The target is an anti-sigma regulatory factor, a serine/threonine protein kinase from Promicromonosporaceae.

Target sequence: MIVRRELDAAPSAVDEVLELVDGLTAGLGETVAFDLRLACEEIFVNIVSYAYPGGTGRASLTWEHDPVARRVTVTFEDSGIPFNPLDQPAPDLGVPIAEREIGGLGIVMARQRVDEMRYERAHGRNVLTLVKECRA

Starting nanobody binder, numbered sequentially along the chain: QVQLVESGGGLVQAGGSLRLSCAASGSIGSINIMGWYRQAPGKQRELVAAITSYGSTFYADSVKGRFTISRDNAKNTVYLQMNSLKPGDTAVYYCNLLQPVRGGYYSYWGQGTQVTVSS

Backbone model:
């Protein structure tokens, strides 16, 4: 099953992404649904916050569920400035966050709850992919 | 400027429950993450649970199934329901709010509330 959506890279579209994810994770189990919801939210919030400084833009979401492999693959794309949230210094979760932090705790939490995250910059687009294994 | 006030800590016997609250006031944006960290004597502060302004949650593995985080966005208040408490949960619990700003995120901390779990 493949689902594609085009979205404004705006705060008003965050609920749209999360409603889509909630619908697509129905029946995959509560843990998988929560983990994918967190990861998709944090990726999309990064696009909203950082991809189009001083302006607006578009993003796309591609959802692939392979029930034989028991795997979900989600791909986010935008045409904003090059920005890899996976290359940012991760905060030490055992040390207090005292001031400003680039890359943010949200992406760190998302990476801990999915099986793979990868980034590439291709053809003027940021492409961020996550993979979550879905055990029955 | 954001101020965080924790409440609800105390002394409880193992197997018991506590509910922590943290109220945030000040300049709070619509996109943020609120959460709870804890620090035991001689240990580093660790993330316990977090909840985004859109309701997505994260739990440390050590508390999954025992602790529940929730929030009331209208009051900018986060709650941590702690069940089946163990002596190893003894720590100062700190509320945190993280919100995006230009160039990164800005983090705010409460003063902490003591949780002591006795045998």
């Amino acid at each position: 099953m493949i689902v594609r959506r085009e979205l404004d890279a705006a705060p008003s579209a965050v609920d749209e992404v999360l409603e889509l994810v909630d619908g697509l994770t129905a029946g995959l189990g509560e843990t998988v649904a929560f983990d994918l919801r967190l990861a998709c939210e944090e990726i999309f919030v990064n696009i909203v916050s950082y991809a189009y400084p001083g302006g607006t833009g578009r993003a796309s979401l591609t959802w692939e569920h392979d029930p034989v492999a028991r795997r979900v693959t989600v791909t986010f794309e935008d045409s904003g400035i090059p920005f890899n949230p996976l290359d940012q210094p991760a905060p030490d979760l055992g040390v207090p966050i005292a001031e400003r932090e680039i890359g943010g705790l949200g992406i760190v939490m998302a990476r801990q709850r999915v099986d793979e995250m990868r980034y590439e910059r291709a053809h003027g687009r940021n492409v961020l992919t996550l993979v979550k294994e879905c055990r029955a | 400027q954001v101020q965080l006030v924790e409440s609800g800590g105390g002394l409880v016997q193992a197997g018991g429950s506590l509910r922590l609250s943290c109220a945030a006031s000040g300049s709070i944006g619509s996109i943020n993450i609120m959460g709870w960290y804890r620090q035991a004597p001689g240990k580093q502060r660790e993330l316990v649970a977090a909840i985004t302004s859109y309701g997505s949650t994260f739990y440390a593995d050590s508390v999954k199934g025992r602790f529940t985080i929730s929030r009331d966005n209208a009051k900018n208040t986060v709650y941590l329901q702690m069940n089946s408490l163990k002596p190893g949960d003894t720590a100062v619990y700190y509320c945190n709010l993280l919100q995006p700003v230009r160039g990164g995120y800005y983090s705010y901390w409460g003063q902490g509330t003591q949780v002591t779990v006795s045998s």

The structures and binding effects described here all come from computational prediction, and none from measurement.

## Step 1: Charges in CDR3

With the starting binder as the reference, what follows from Phe58 to Tyr, Val101 to Tyr, Tyr105 to Arg and Tyr106 to Glu?

Prediction: Predicted affinity falls sharply, and no reliable bound arrangement emerges. In the reference, binder Tyr105 rests against target Tyr50, Gly103 and Gly104, and binder Tyr106 against target Glu99 and Arg100. Trading both rings for flexible, charged side chains may cost packing, although four substitutions prevent assigning blame.

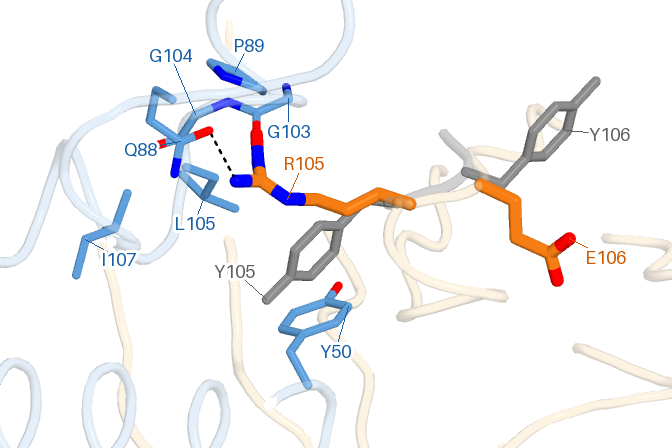
Tyr105 to Arg and Tyr106 to Glu with target Tyr50, Gly103 and Gly104; old side chains are gray, new ones orange and target residues blue. Here and below, any dashes link polar atoms that lie close in one sampled model; some don't hold up in repeat predictions, and the text doesn't count them.

## Step 2: Larger CDR3 side chains

How does the binder respond to Pro100 to Tyr with Val101 to Leu?

Prediction: The pair is predicted to impair binding severely. Both original residues graze target Tyr50, with the proline also near target Ser49 and the valine near target Arg100. The variant cannot be placed with confidence, and these light contacts do not explain the loss.

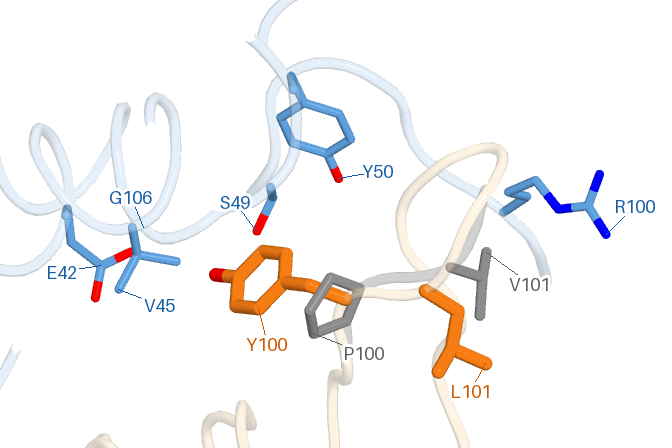
Pro100 to Tyr and Val101 to Leu, overlaid on the reference pose with target Ser49, Tyr50 and Arg100.

## Step 3: Two serines

What do Ser56 to Glu and Ser107 to Ile do in the binder?

Prediction: They are predicted to destabilize the complex greatly, leaving its geometry uncertain. Binder Ser56 normally hydrogen-bonds to target Arg37 and Glu41, whereas Ser107 only brushes the target. A longer, negative side chain at 56 could disrupt those bonds and repel target Glu41.

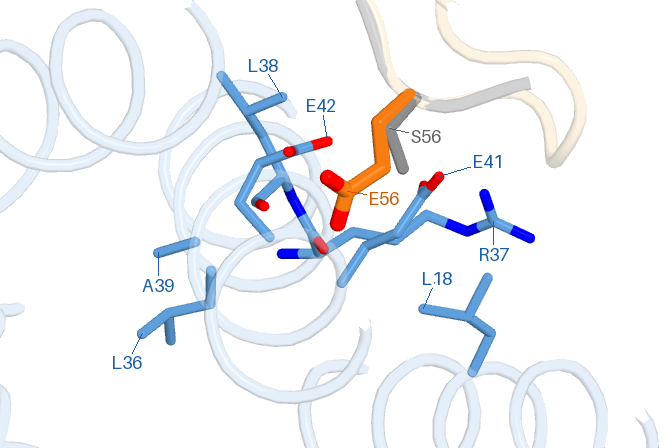
Ser56 to Glu, overlaid on the reference pose with target Arg37, Leu38 and Glu41.

## Step 4: Two tyrosines

What happens on changing binder Tyr59 to Lys and Tyr105 to Phe?

Prediction: Predicted affinity falls steeply, with no dependable pose. Binder Tyr59 uses its backbone to bond to target Arg113, so lysine might bring two positive charges close. Phenylalanine retains the ring that lies against target Tyr50, and the contacts do not show why losing the hydroxyl would matter.

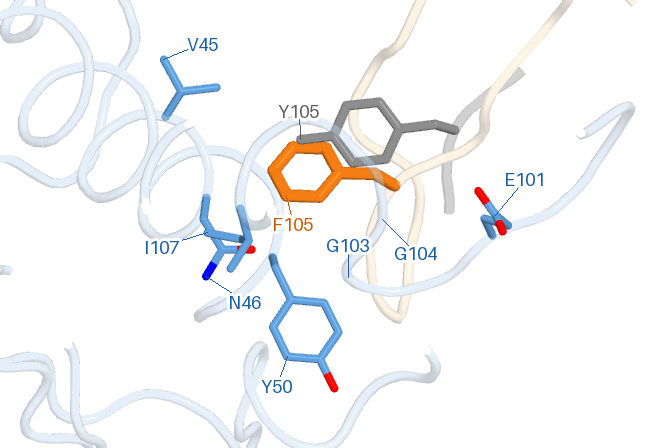
Tyr105 to Phe with target Tyr50, Glu101, Gly103 and Gly104.

## Step 5: Neighboring rings

Does the binder gain or lose from Tyr105 to Ile and Tyr106 to Asp?

Prediction: These substitutions are predicted to impair binding heavily. They remove both rings lying along the target loop from Glu99 to Gly104, and no trustworthy arrangement replaces the old one. The aspartate may also be unwelcome beside target Glu99.

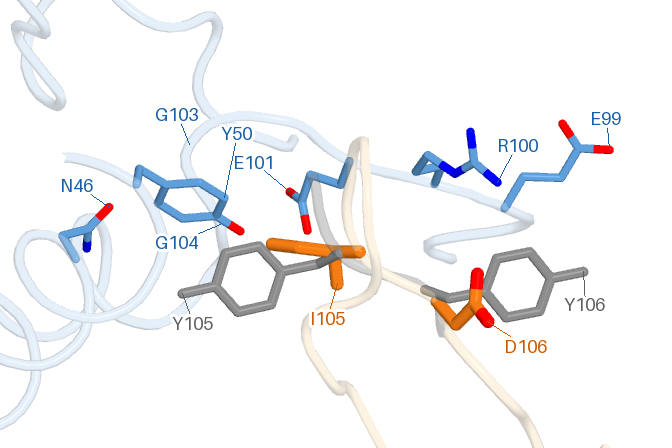
Tyr105 to Ile and Tyr106 to Asp, overlaid on the reference pose with target Tyr50, Glu99 and Arg100.

## Step 6: An isomer and an amide

What is the effect of Ile31 to Leu and Pro100 to Asn in the binder?

Prediction: The complex is predicted to be strongly destabilized, and the binder's position becomes uncertain. Binder Ile31 fits against nonpolar target Pro11 and Val45. Leucine's different branching might spoil that fit, or losing proline might loosen CDR3.

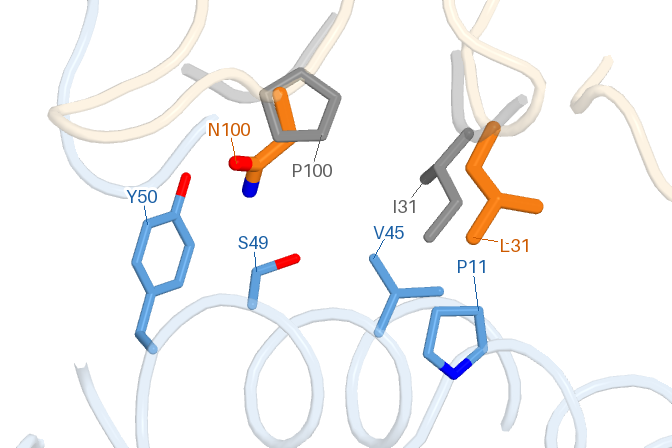
Ile31 to Leu and Pro100 to Asn, overlaid on the reference pose with target Pro11, Val45, Ser49 and Tyr50.

## Step 7: Positions 105 and 107

How does a binder with Tyr105 to Arg and Ser107 to Thr compare with the reference?

Prediction: Its predicted affinity falls a long way. Binder Arg105 forms a salt bridge with target Glu42, but gives up the tyrosine's packing and its backbone bond to target Glu101. Binder Thr107 merely skims target Ile97. The new charge pair apparently cannot repay the lost loop contacts.

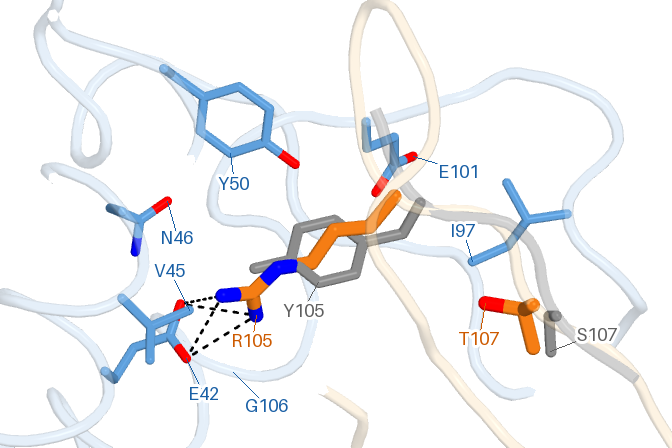
Tyr105 to Arg and Ser107 to Thr with target Glu42, Ile97 and Glu101.

## Step 8: Polar groups in CDR2 and CDR3

What results from combining Phe58 to Tyr, Tyr59 to Glu, Leu98 to Asn and Tyr105 to Thr in the binder?

Prediction: The combination is predicted to improve binding and becomes the reference. Binder Tyr58 keeps the ring's contacts with target Leu38, Met109, Gln112 and Arg113, and adds a hydrogen bond to that glutamine. Binder Glu59 preserves the backbone bond to target Arg113, whose charge it may also complement.

Binder Thr105 gives up the ring's packing but keeps the backbone pairing with target Glu101 and adds another bond to that backbone. Target Leu105 stays against binder position 98 and now meets binder Ile33 too. No single substitution can be credited.

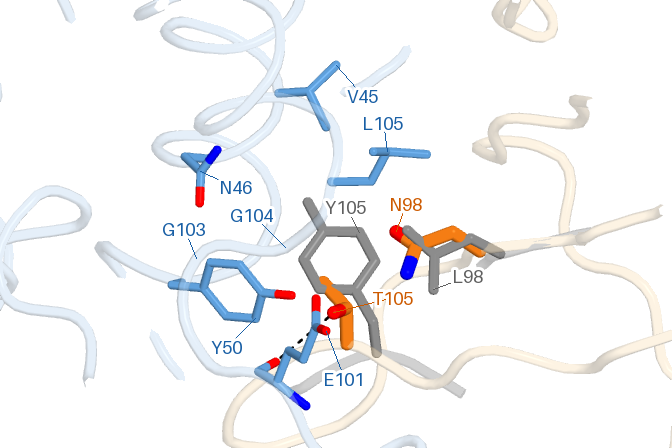
Tyr105 to Thr and Leu98 to Asn with target Tyr50, Glu101 and Leu105.

## Step 9: Positions 98 and 105

In this new reference, what do Asn98 to Leu and Thr105 to Arg bring?

Prediction: Predicted affinity falls sharply. Binder Arg105 pairs with target Glu42 and retains the backbone pairing with target Glu101, but threonine's extra bond disappears. Binder Leu98 and Ile33 no longer press against target Leu105. Again, the salt bridge seems insufficient to offset the losses.

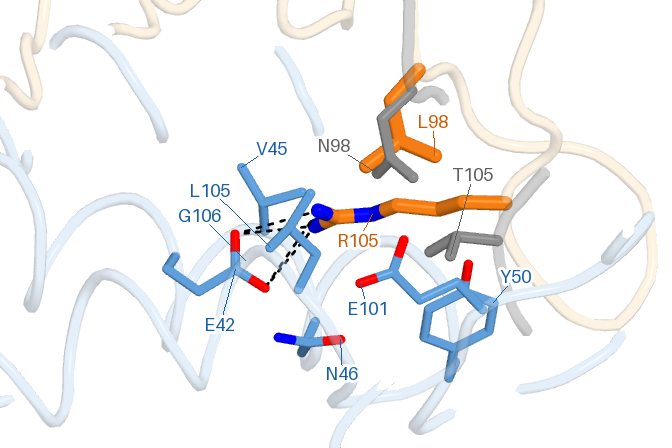
Thr105 to Arg and Asn98 to Leu with target Glu42, Glu101 and Leu105.

## Step 10: Changes in two loops

What if the binder takes Tyr54 to Phe, Asn98 to Tyr, Val101 to Leu and Thr105 to Arg?

Prediction: This set is predicted to destabilize the complex severely. In the reference, compact binder Asn98 and Thr105 meet target Leu105 and Glu101, respectively. Larger replacements could crowd this region, though without a credible pose the cause stays open.

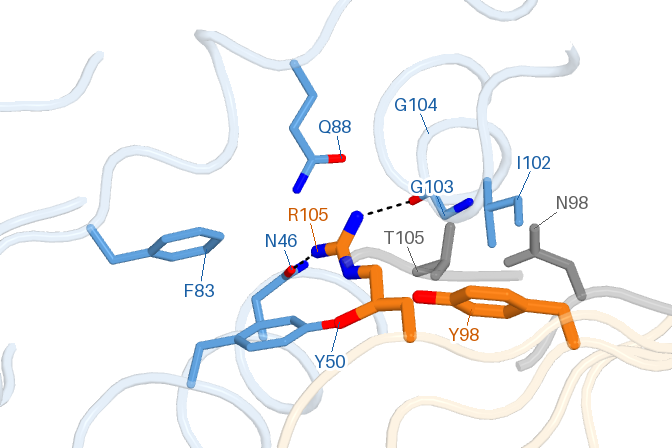
Thr105 to Arg and Asn98 to Tyr with target Tyr50, Ile102, Gly103 and Gly104.

## Step 11: Adjacent CDR2 residues

Which way do binder substitutions Ser56 to Lys and Thr57 to Phe move predicted affinity?

Prediction: It falls greatly, and the binding geometry is unresolved. Binder Thr57 only grazes target Leu38, while binder Ser56 bridges target Arg37 and Glu41. Variants with either charge at 56 fare poorly, suggesting a need for serine's small size, although each carries a second substitution.

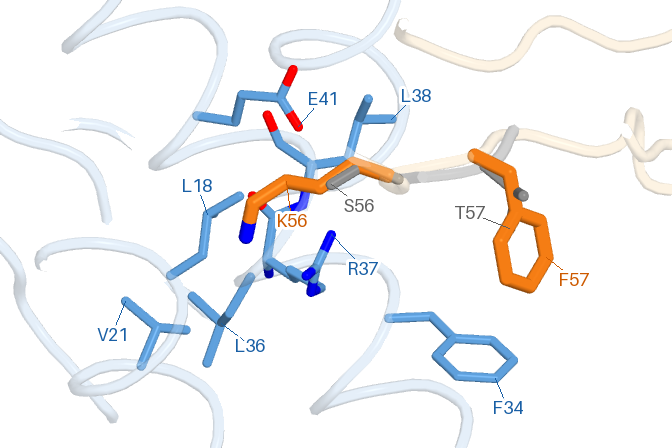
Ser56 to Lys and Thr57 to Phe, overlaid on the reference pose with target Arg37, Leu38 and Glu41.

## Step 12: Adding and removing a hydroxyl

How does the binder fare with Gly29 to Ser and Tyr54 to Phe?

Prediction: Predicted affinity rises, and both substitutions enter the reference. Binder Phe54 keeps its packing against target Val14, Leu18 and Glu41 and its backbone bond to target Arg37, while losing contact with target Asp15. A plain ring may better suit the nonpolar valine and leucine.

Binder position 29 makes no lasting target contact in either form, but serine could stiffen CDR1. The gain comes despite binder Thr105 losing its extra bond to target Glu101.

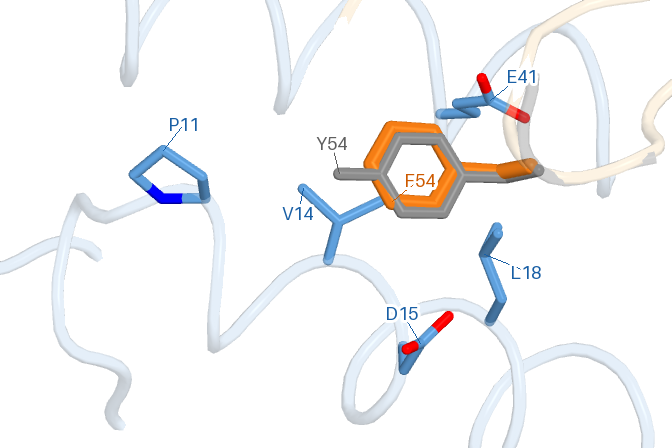
Tyr54 to Phe with target Val14, Asp15, Leu18 and Glu41.

## Step 13: Positions 50 and 106

What comes of changing binder Ala50 to Ser and Tyr106 to Gly?

Prediction: Binding is predicted to be badly impaired, with no convincing placement. Binder Ala50 touches target Met109, whose nonpolar side chain may disfavor a hydroxyl. Binder Tyr106 only brushes target Glu99 in this reference, but glycine could make the loop too mobile.

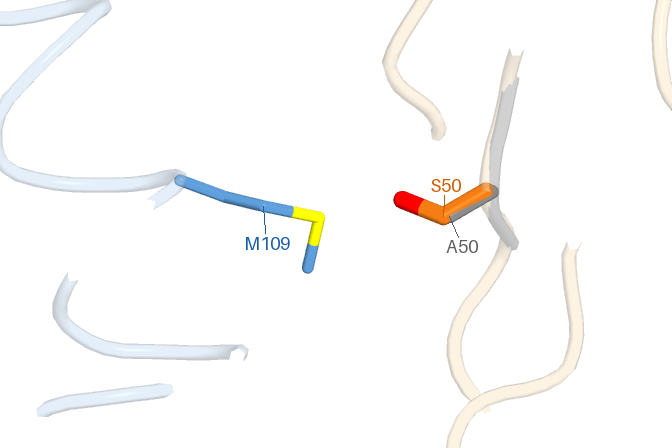
Ala50 to Ser, overlaid on the reference pose with target Met109.

## Step 14: Positions 100 and 107

What does Pro100 to Tyr do when paired with Ser107 to Gly in the binder?

Prediction: The pair is predicted to stabilize the complex and is carried into the reference. Where proline made only glancing contact, binder Tyr100 lies against target Glu42, Val45 and Tyr50 and hydrogen-bonds to the glutamate. Binder Gly107 gains a backbone pairing with target Glu101, perhaps through glycine's conformational freedom.

Binder framework residues Tyr37 and Arg45 now reach target Leu93, and the arginine bonds to the backbone of target Val95. The same tyrosine accompanies a large loss in step 2, so its value appears to depend on the surrounding sequence.

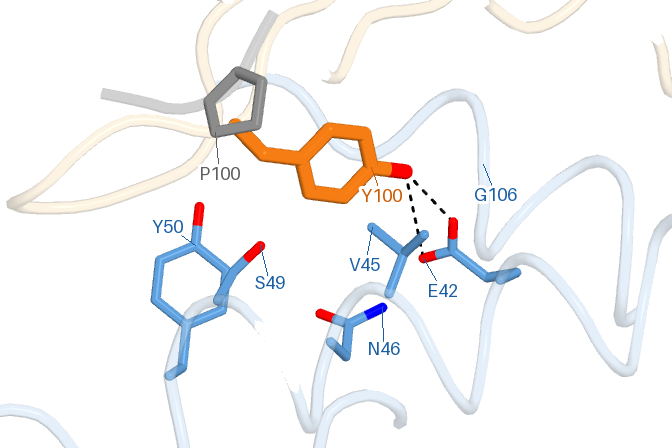
Pro100 to Tyr with target Glu42, Val45 and Tyr50.

## Step 15: Replacing CDR3 aromatics

How do Tyr100 to Leu and Tyr106 to Asp affect the updated binder?

Prediction: Predicted affinity falls steeply. Binder Leu100 cannot make the hydroxyl's bond to target Glu42 and scarcely reaches target Val45 and Ser49. Binder Asp106 loses the ring's contact with target Arg100. The pose shifts and hydrogen bonds to target Val95, Gly104 and Arg113 vanish, suggesting that one or both rings help position the whole binder.

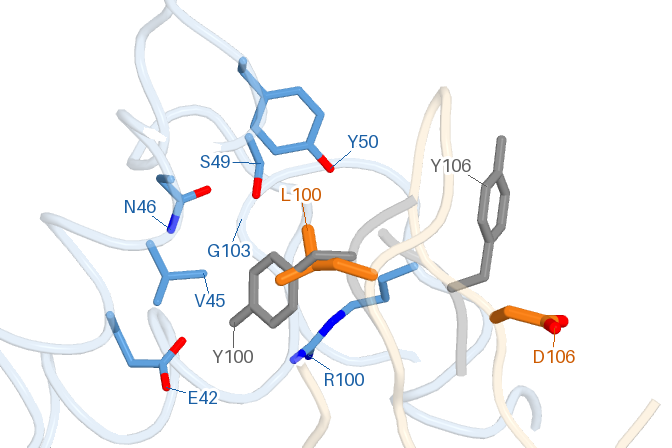
Tyr100 to Leu and Tyr106 to Asp with target Glu42, Val45, Ser49 and Arg100.

## Step 16: Positions 33 and 107

What is expected from Ile33 to Thr and Gly107 to Ala in the binder?

Prediction: Together they are predicted to impair binding. Binder Ala107 keeps the backbone pairing with target Glu101 and adds packing there, and some contacts appear elsewhere. However, the smaller, polar Thr33 loses isoleucine's close fit with target Leu105 and Met109. Binder Leu47 also leaves target Leu105, and binder Asn98 loses its bonds to the backbone of target Gly104 and Leu105. These losses probably outweigh the gains.

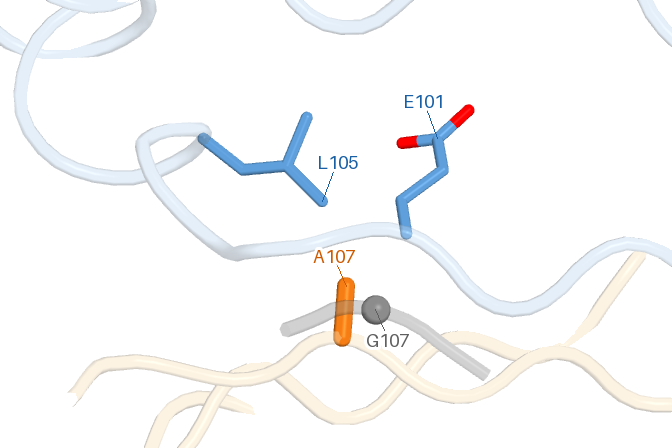
Gly107 to Ala with target Glu101 and Leu105.

## Step 17: All three loops

What follows from Ile31 to Leu, Phe54 to Tyr, Tyr58 to Lys and Thr105 to Ala in the binder?

Prediction: The set is predicted to destabilize the complex greatly, and no reliable pose remains. Lysine removes the ring covering target Leu38 and Met109 and could repel target Arg113. Alanine lacks the hydroxyl with which binder Thr105 now bonds to target Tyr50. Any of the four substitutions could contribute.

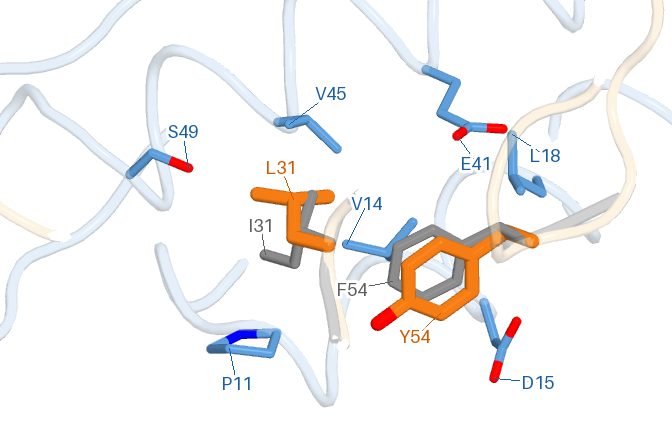
Phe54 to Tyr and Ile31 to Leu, overlaid on the reference pose with target Pro11, Val14, Leu18 and Val45.

## Step 18: Facing the target's glutamates

How do binder substitutions Thr52 to Arg and Tyr100 to His compare with the reference?

Prediction: Predicted affinity falls far below the reference, and the variant's placement is uncertain. Binder Thr52 and Tyr100 both pack and hydrogen-bond, with target Glu41 and Glu42 respectively. Arginine may be too long despite its complementary charge, and histidine may lack tyrosine's reach.

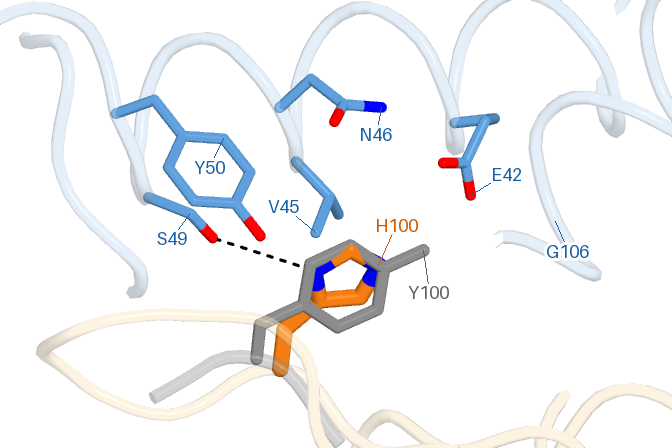
Tyr100 to His with target Glu42, Val45 and Tyr50.

## What the predictions favor

The best design is the reference from step 14, with predicted affinity far above the start. It carries Gly29 to Ser, Tyr54 to Phe, Phe58 to Tyr, Tyr59 to Glu, Leu98 to Asn, Pro100 to Tyr, Tyr105 to Thr and Ser107 to Gly.

Final binder sequence: QVQLVESGGGLVQAGGSLRLSCAASGSISSINIMGWYRQAPGKQRELVAAITSFGSTYEADSVKGRFTISRDNAKNTVYLQMNSLKPGDTAVYYCNLNQYVRGGTYGYWGQGTQVTVSS

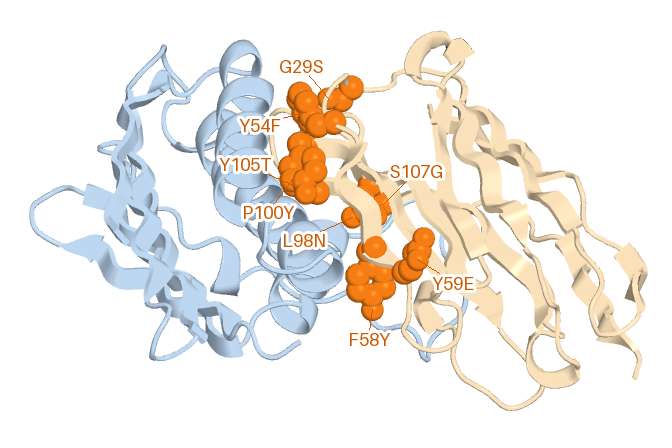
The whole final complex, with the target pale blue, the binder pale orange and side chains that differ from the start as orange spheres.

Along the target's helices, the predictions favor nonpolar packing combined with well-placed hydroxyls. Binder Ile33, Leu47 and Ala50 cover the patch formed by target Leu105 and Met109. Binder Ile31 meets target Pro11 and Val45, and binder Phe54 meets target Val14 and Leu18. Small hydroxyl side chains at binder 52 and 56 serve target Glu41, while tyrosines at binder 58 and 100 both pack and bond, to target Gln112 and Glu42 respectively. Binder Asp61 supplies a salt bridge to target Arg113.

Along the target's long loop, the predictions favor compact binder residues that bond to its backbone: Asn98, Thr105 and Gly107. Binder Tyr106 and Tyr108 lie against target Arg100, and the binder framework, including Tyr37, Arg45 and Trp109, covers target Leu93 and Ile97.

In the binder, the predictions disfavor long charged side chains at 52, 56 and 58, arginine at 105 even when it forms a salt bridge, polar replacements at 33 and 50, and removal of the ring at 106. Because every step combines substitutions, these preferences are inferred from the combinations and may depend on context.